Biochemist: The target is a DUF2789 domain-containing protein from Variovorax sp. CF079, and the binder is an 87-residue minibinder.

Target: MAELETEFHYNGHDVAITLVEREGAWHWSYVMDATSRFELQQPGLPSSEMAHLDAIRDARSMENPSMDLTDHSLPNLFRQLGLPSTQPEIDSFISRHRPLRGEIELADAPFWTPGQAQFLREEIGEDADWAEMVDQLNALLRA

Starting binder: DDDDEELEKKAEAAYSRFNTIQKYEDAYLKGGGLDPEYFRELIEKYGKIVYSLIMEAEDLDFDDFDLIDELLDLFEKVLEFYYKIQQ

This is the structural model for those sequences.
Amino acid sequence: MAELETEFHYNGHDVAITLVEREGAWHWSYVMDATSRFELQQPGLPSSEMAHLDAIRDARSMENPSMDLTDHSLPNLFRQLGLPSTQPEIDSFISRHRPLRGEIELADAPFWTPGQAQFLREEIGEDADWAEMVDQLNALLRA
Amino acid sequence: DDDDEELEKKAEAAYSRFNTIQKYEDAYLKGGGLDPEYFRELIEKYGKIVYSLIMEAEDLDFDDFDLIDELLDLFEKVLEFYYKIQQ
């Protein structure tokens, strides 16, 4: 298993990219500003260069990270969790996993990966900008 | 000046590879035989060209994002076809 690490600077952001070869295909992940982690949600790519390029494309598609408080949206929350983030995909996720029982905290739900659960506990719970979206997701899952 | 000409040559090479990939996609959609290894070679060459261009642009503090964004948009289209034939 081959692994490459590199850095990319874009629009004032530091992006640390990790490229990993698995089963003959390349996957990417990156951490933006040492806080936000993203990873490839599609099958792996045919070369490390293509995976690196796709990570750069994904990072550049991150717009206006802080200028508009309403940019903290449910699709962006799903992107940060590493989940499919179109509205139909979000609707499908909610339908598949509801109802979440009232005694279970959102971050403790059994359908999260450990990384997703940690993100919900540490990054979202401490960041008031995300609190509204987490409340919305919580409400949708308990309907 | 000489650096600008080199970037333009790389952009032209990337567009040429994209056109070749597009012709291959058209043949695939018309029911032609695919050579997966030839297509993989085409998209890897496109990726290397665009990757080199972006790295060179960053070294030069080149801030013409229109060119980079345009090539990344075309790259996204290449990826969509790549995933289509993997399925």

Where do they meet?

Structural biologist: The binder's second and third helices lie against a target helix and the loop preceding it. The loop presents P43, L45 and P46, while the helix offers nonpolar M50 and L53 among charged E49, D54, R57 and R60. The structures are models, and every verdict on binding is a prediction drawn from the modeled interface, with nothing measured.

Biochemist: Each trial substitutes binder residues in the running best and is compared with it. What does V50->I do?

Structural biologist: It is predicted to be neutral. Valine and isoleucine both rest against target L53 from the second helix, and the extra carbon brings no evident benefit. The starting design remains the running best.

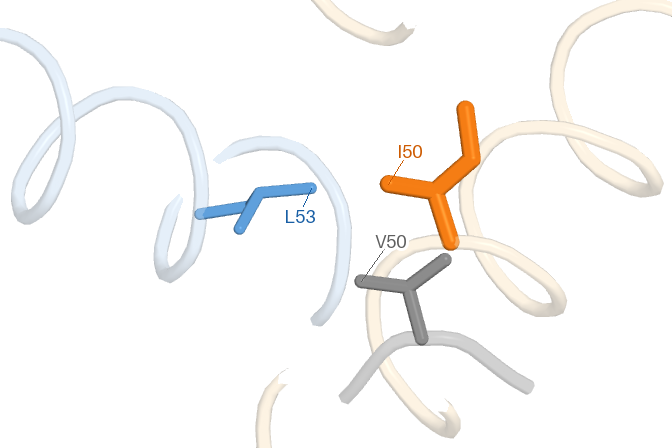
V50->I beside target L53, with the old side chain in gray, the new one in orange and the target in blue. Each close-up shows one of several predicted models, with close polar atoms joined by dashes; only those that persist from model to model count as bonds in the text.

Biochemist: What about L72->A, in the third helix?

Structural biologist: That ranks worse. Leucine lies against target L53 and R57, which alanine is too short to reach. Binder D69 also loses its salt bridge to target R60, although binder E58 gains one. The missing nonpolar bulk is the likely cost.

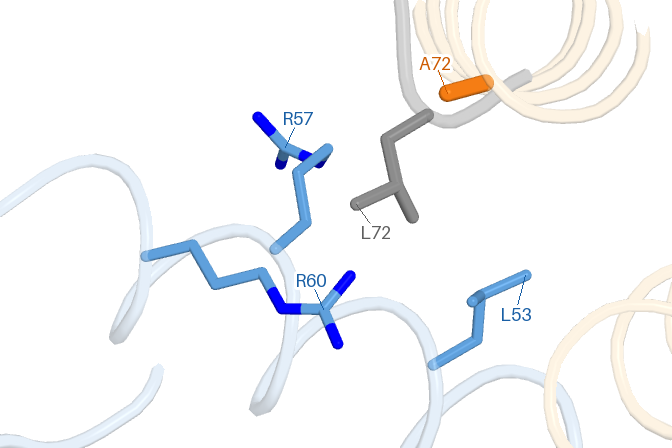
L72->A with target L53, R57 and R60.

Biochemist: And E44->Y, in the second helix?

Structural biologist: The ranking hardly moves. Glutamate touches target P46 and S47, whereas tyrosine keeps only S47, and binder K48 comes away from target E49. The ring offers no apparent advantage here.

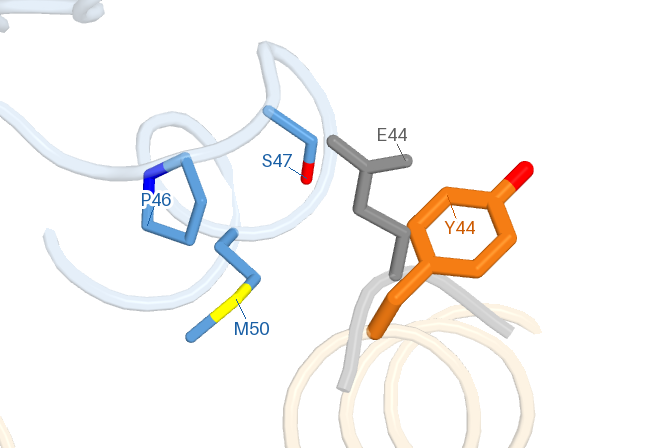
E44->Y with target P46, S47 and M50.

Biochemist: How does L72->G/F75->Y fare?

Structural biologist: Predicted binding is weaker. Tyrosine keeps phenylalanine's contacts with target M50, L53 and D54, reaches R57 and hydrogen-bonds to the M50 backbone. Glycine, however, leaves L53 and only grazes R57, and the salt bridge to target R60 again passes from binder D69 to E58. Given the alanine result, losing L72 is the probable cause, though tyrosine's effect is not isolated.

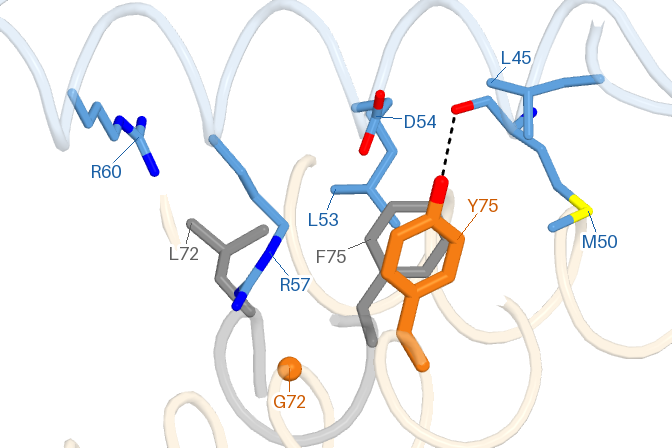
L72->G/F75->Y with target M50, L53, D54, R57 and R60.

Biochemist: What happens with F65->D?

Structural biologist: It ranks better and becomes the running best. Phenylalanine, in the third helix, simply leans on target R60. Aspartate forms a salt bridge with it, as binder D69 does a turn away. A carboxylate seems to suit this arginine's positive charge better than an aromatic ring.

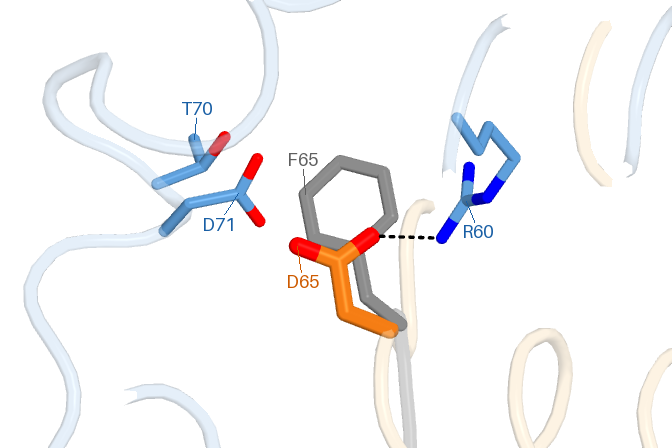
F65->D with target R60, T70 and D71, the old binder overlaid on the new pose.

Biochemist: With D65 in place, what about E58->D?

Structural biologist: Predicted binding is essentially unchanged. The glutamate, in the second helix, only brushes target F8, and the shorter aspartate lets go. That contact apparently contributes little.

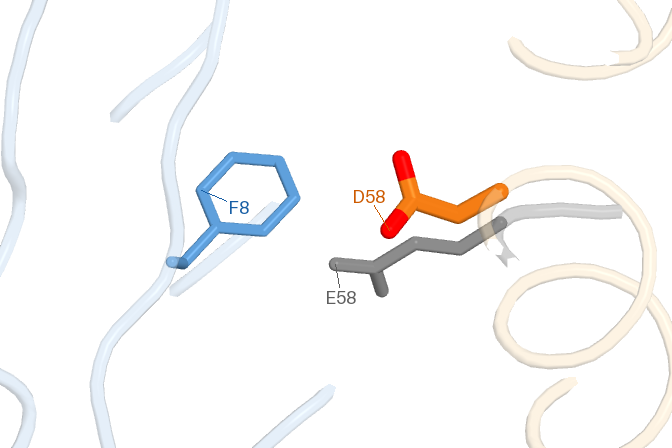
E58->D near target F8.

Biochemist: And lengthening an acid, with D73->E?

Structural biologist: The design ranks about level. Although this position neighbors binder L72, neither side chain holds a lasting contact with the target, and the charge is the same.

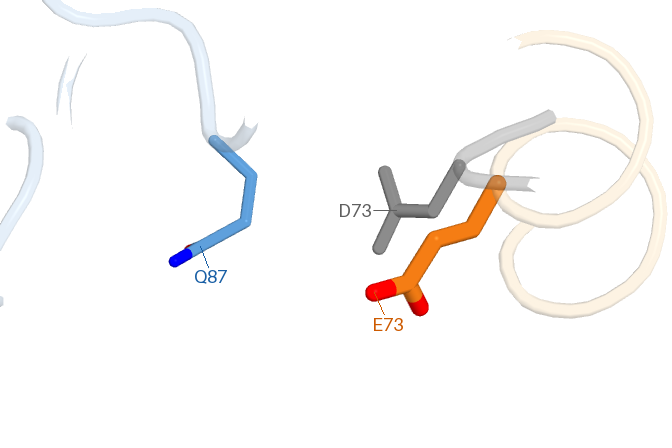
D73->E with target Q87.

Biochemist: What comes of E44->D/Y83->H?

Structural biologist: The pair is expected to hurt. Aspartate trades a contact with target P46 for a hydrogen bond to S47. At the end of the third helix, histidine still touches target Q42 and P43, but lacks tyrosine's contact with L45 and its hydrogen bond to the P43 backbone. Binder Y82 also loses its bond to the backbone of target G44. A looser hold on the loop may explain the result, but neither substitution is tested alone.

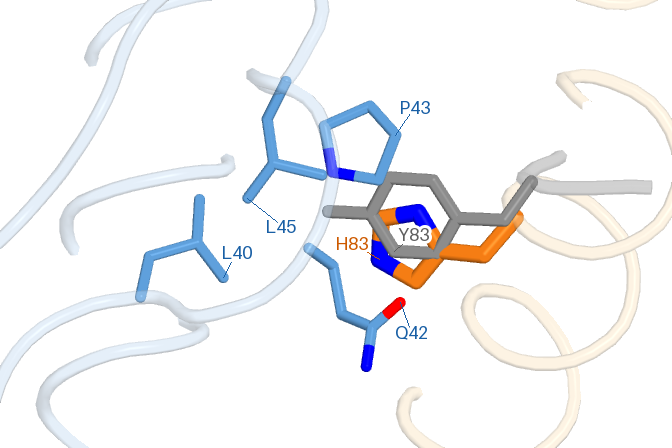
Y83->H with target L40, Q42, P43 and L45.

Biochemist: How about Y51->L, in the second helix?

Structural biologist: It is predicted to be beneficial and joins D65 in the running best. Leucine keeps tyrosine's contacts with target E49 and H52 but gives up the hydrogen bond to H52, and binder E76 slips off target R57. The contacts don't explain the gain, though they suggest that hydrogen bond is dispensable.

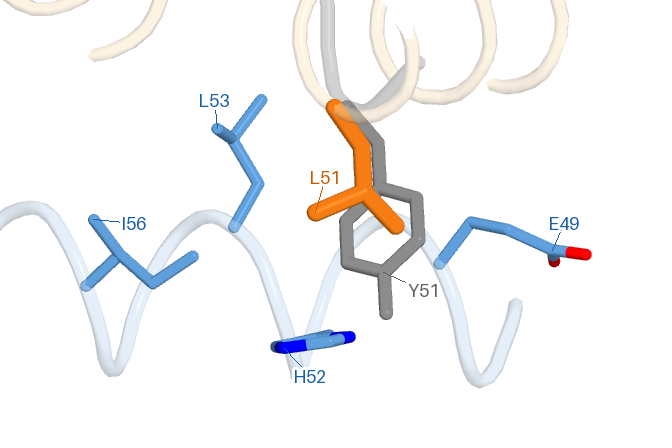
Y51->L with target E49, H52, L53 and I56, the old binder overlaid on the new pose.

Biochemist: What does F75->N/E76->R do in the third helix?

Structural biologist: Predicted binding is stronger, and both substitutions enter the running best. Asparagine stays against target M50 and L53, leaves D54 and hydrogen-bonds to the M50 backbone. Where glutamate only skims target R57, arginine forms a salt bridge with D54 and a hydrogen bond with Q42, while lying against R57 despite their like charges.

Nonpolar contacts grow too: binder L51 reaches target L53, L72 reaches I56, and V78 reaches M50. Meanwhile binder E44 leaves target P46, and Y82 loses its bond to the G44 backbone. The new polar bonds and a closer fit plausibly outweigh those losses, but the credit belongs to the pair.

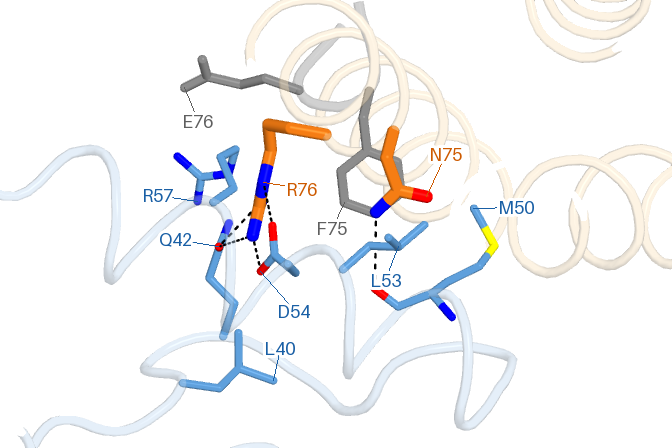
F75->N/E76->R with target Q42, M50, L53, D54 and R57.

Biochemist: On that design, what about V50->A?

Structural biologist: It is expected neither to help nor to hurt. Alanine still touches target L53, as valine does. Together with the isoleucine trial, this suggests some latitude in size here.

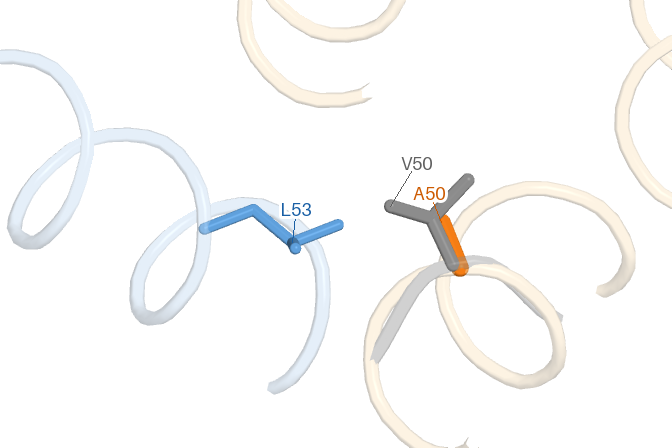
V50->A beside target L53.

Biochemist: And R40->L/L60->Y, both in the second helix?

Structural biologist: They leave the ranking much as it is. Arginine rests on target P46 and hydrogen-bonds to its backbone, while leucine makes only glancing contact, so that bond appears optional. Binder position 60 stays off the target with either side chain.

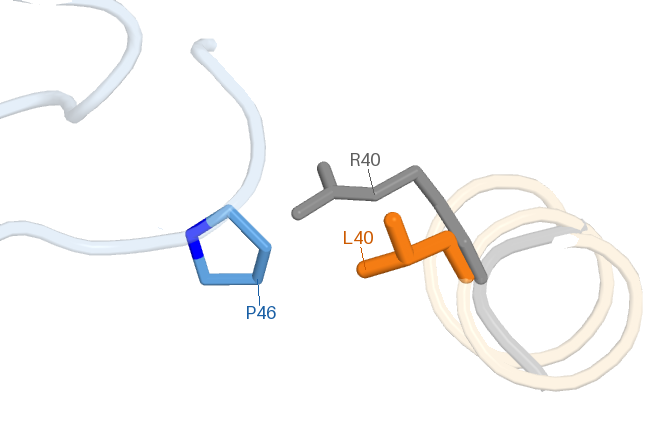
R40->L beside target P46.

Biochemist: What is the prediction for K45->E/E58->D?

Structural biologist: Neutral. Binder position 45 has no settled partner on the target before or after its charge reversal. Shortening binder E58 removes only faint contacts with target F8 and H9.

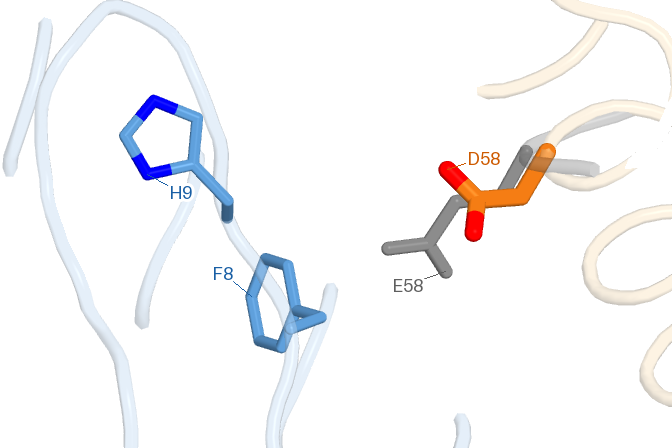
E58->D near target F8 and H9.

Biochemist: How does D69->E/L79->G compare?

Structural biologist: It ranks far worse. Glutamate preserves the salt bridge to target R60. Leucine, though, sits among target L45, P46, M50 and D54, where loop meets helix, and glycine scarcely reaches L45 and M50. Nearby, binder Y83 shifts from target Q42 to G44. Glycine probably leaves a cavity and may destabilize the third helix, although a cost from the longer acid cannot be excluded.

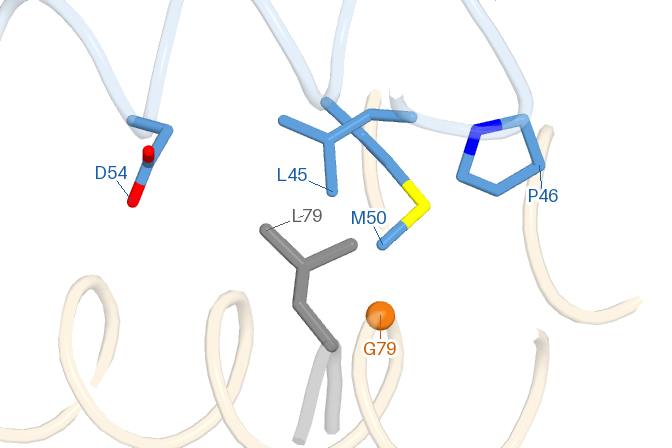
L79->G with target L45, P46, M50 and D54.

Biochemist: What about E44->K/E58->D?

Structural biologist: There is no real change in rank. Lysine touches target S47 as glutamate does, and aspartate again falls short of target F8 and H9. Binder R40 loses its hydrogen bond to the target P46 backbone without evident penalty.

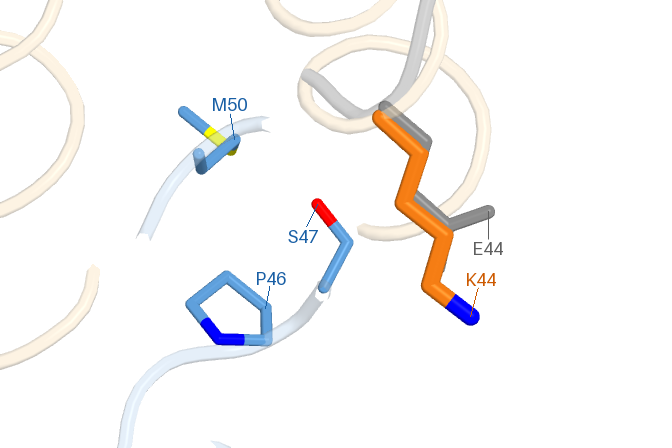
E44->K with target P46, S47 and M50.

Biochemist: And L79->I/E80->R?

Structural biologist: The combination is predicted to be neutral. Isoleucine loses target P46 but retains L45, M50 and D54, so a similarly bulky nonpolar residue seems able to stand in for leucine. Binder position 80 does not engage the target as either acid or base.

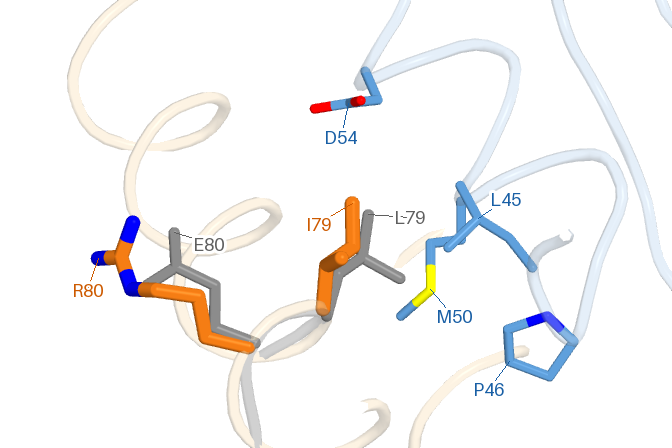
L79->I/E80->R with target L45, P46, M50 and D54.

Biochemist: What does E44->K do alone?

Structural biologist: Predicted binding stays about the same. Either side chain lies against target S47, which is uncharged, and that may be why the reversal matters so little.

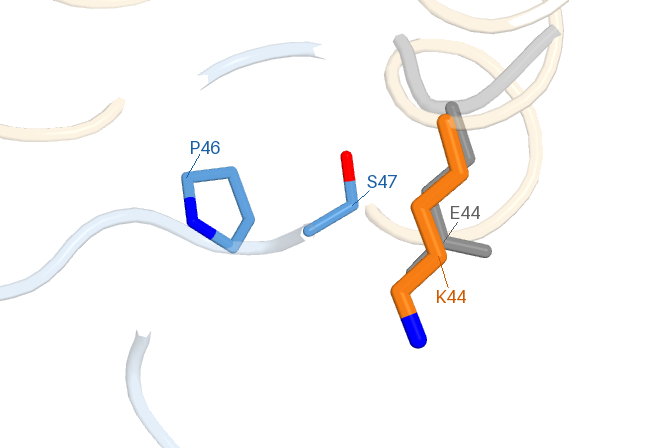
E44->K with target P46 and S47.

Biochemist: Which design is best overall?

Structural biologist: The one carrying Y51->L/F65->D/F75->N/E76->R. It ranks far better than the start, and its interface is predicted with confidence.

Final binder: DDDDEELEKKAEAAYSRFNTIQKYEDAYLKGGGLDPEYFRELIEKYGKIVLSLIMEAEDLDFDDDDLIDELLDLNRKVLEFYYKIQQ

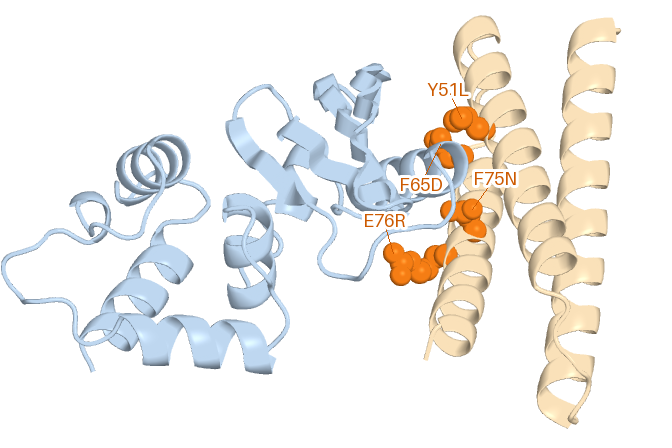
The final complex, with the target in pale blue, the binder in pale orange and the side chains that differ from the start as orange spheres.

Biochemist: So what does this target want from a binder?

Structural biologist: The predictions favor a nonpolar center with matched charges around it, supplied mostly by the binder's third helix. Leucine at 72 covers target L53, I56 and R57, and leucine or isoleucine at 79 fills the space by target L45 and M50. Acids at binder 65 and 69 meet target R60. Asparagine at 75 and arginine at 76 are favored as a pair, bonding to the target's M50 backbone, D54 and Q42. Tyrosine at 83 holds the target loop, and on the second helix leucine is preferred to tyrosine at 51.

Binder positions 40, 44, 45, 50, 58, 60, 73 and 80 look tolerant of most substitutions tried, with no predicted gain. Avoid shrinking L72 and, on the evidence of paired substitutions, placing glycine at 79 or combining histidine at 83 with aspartate at 44.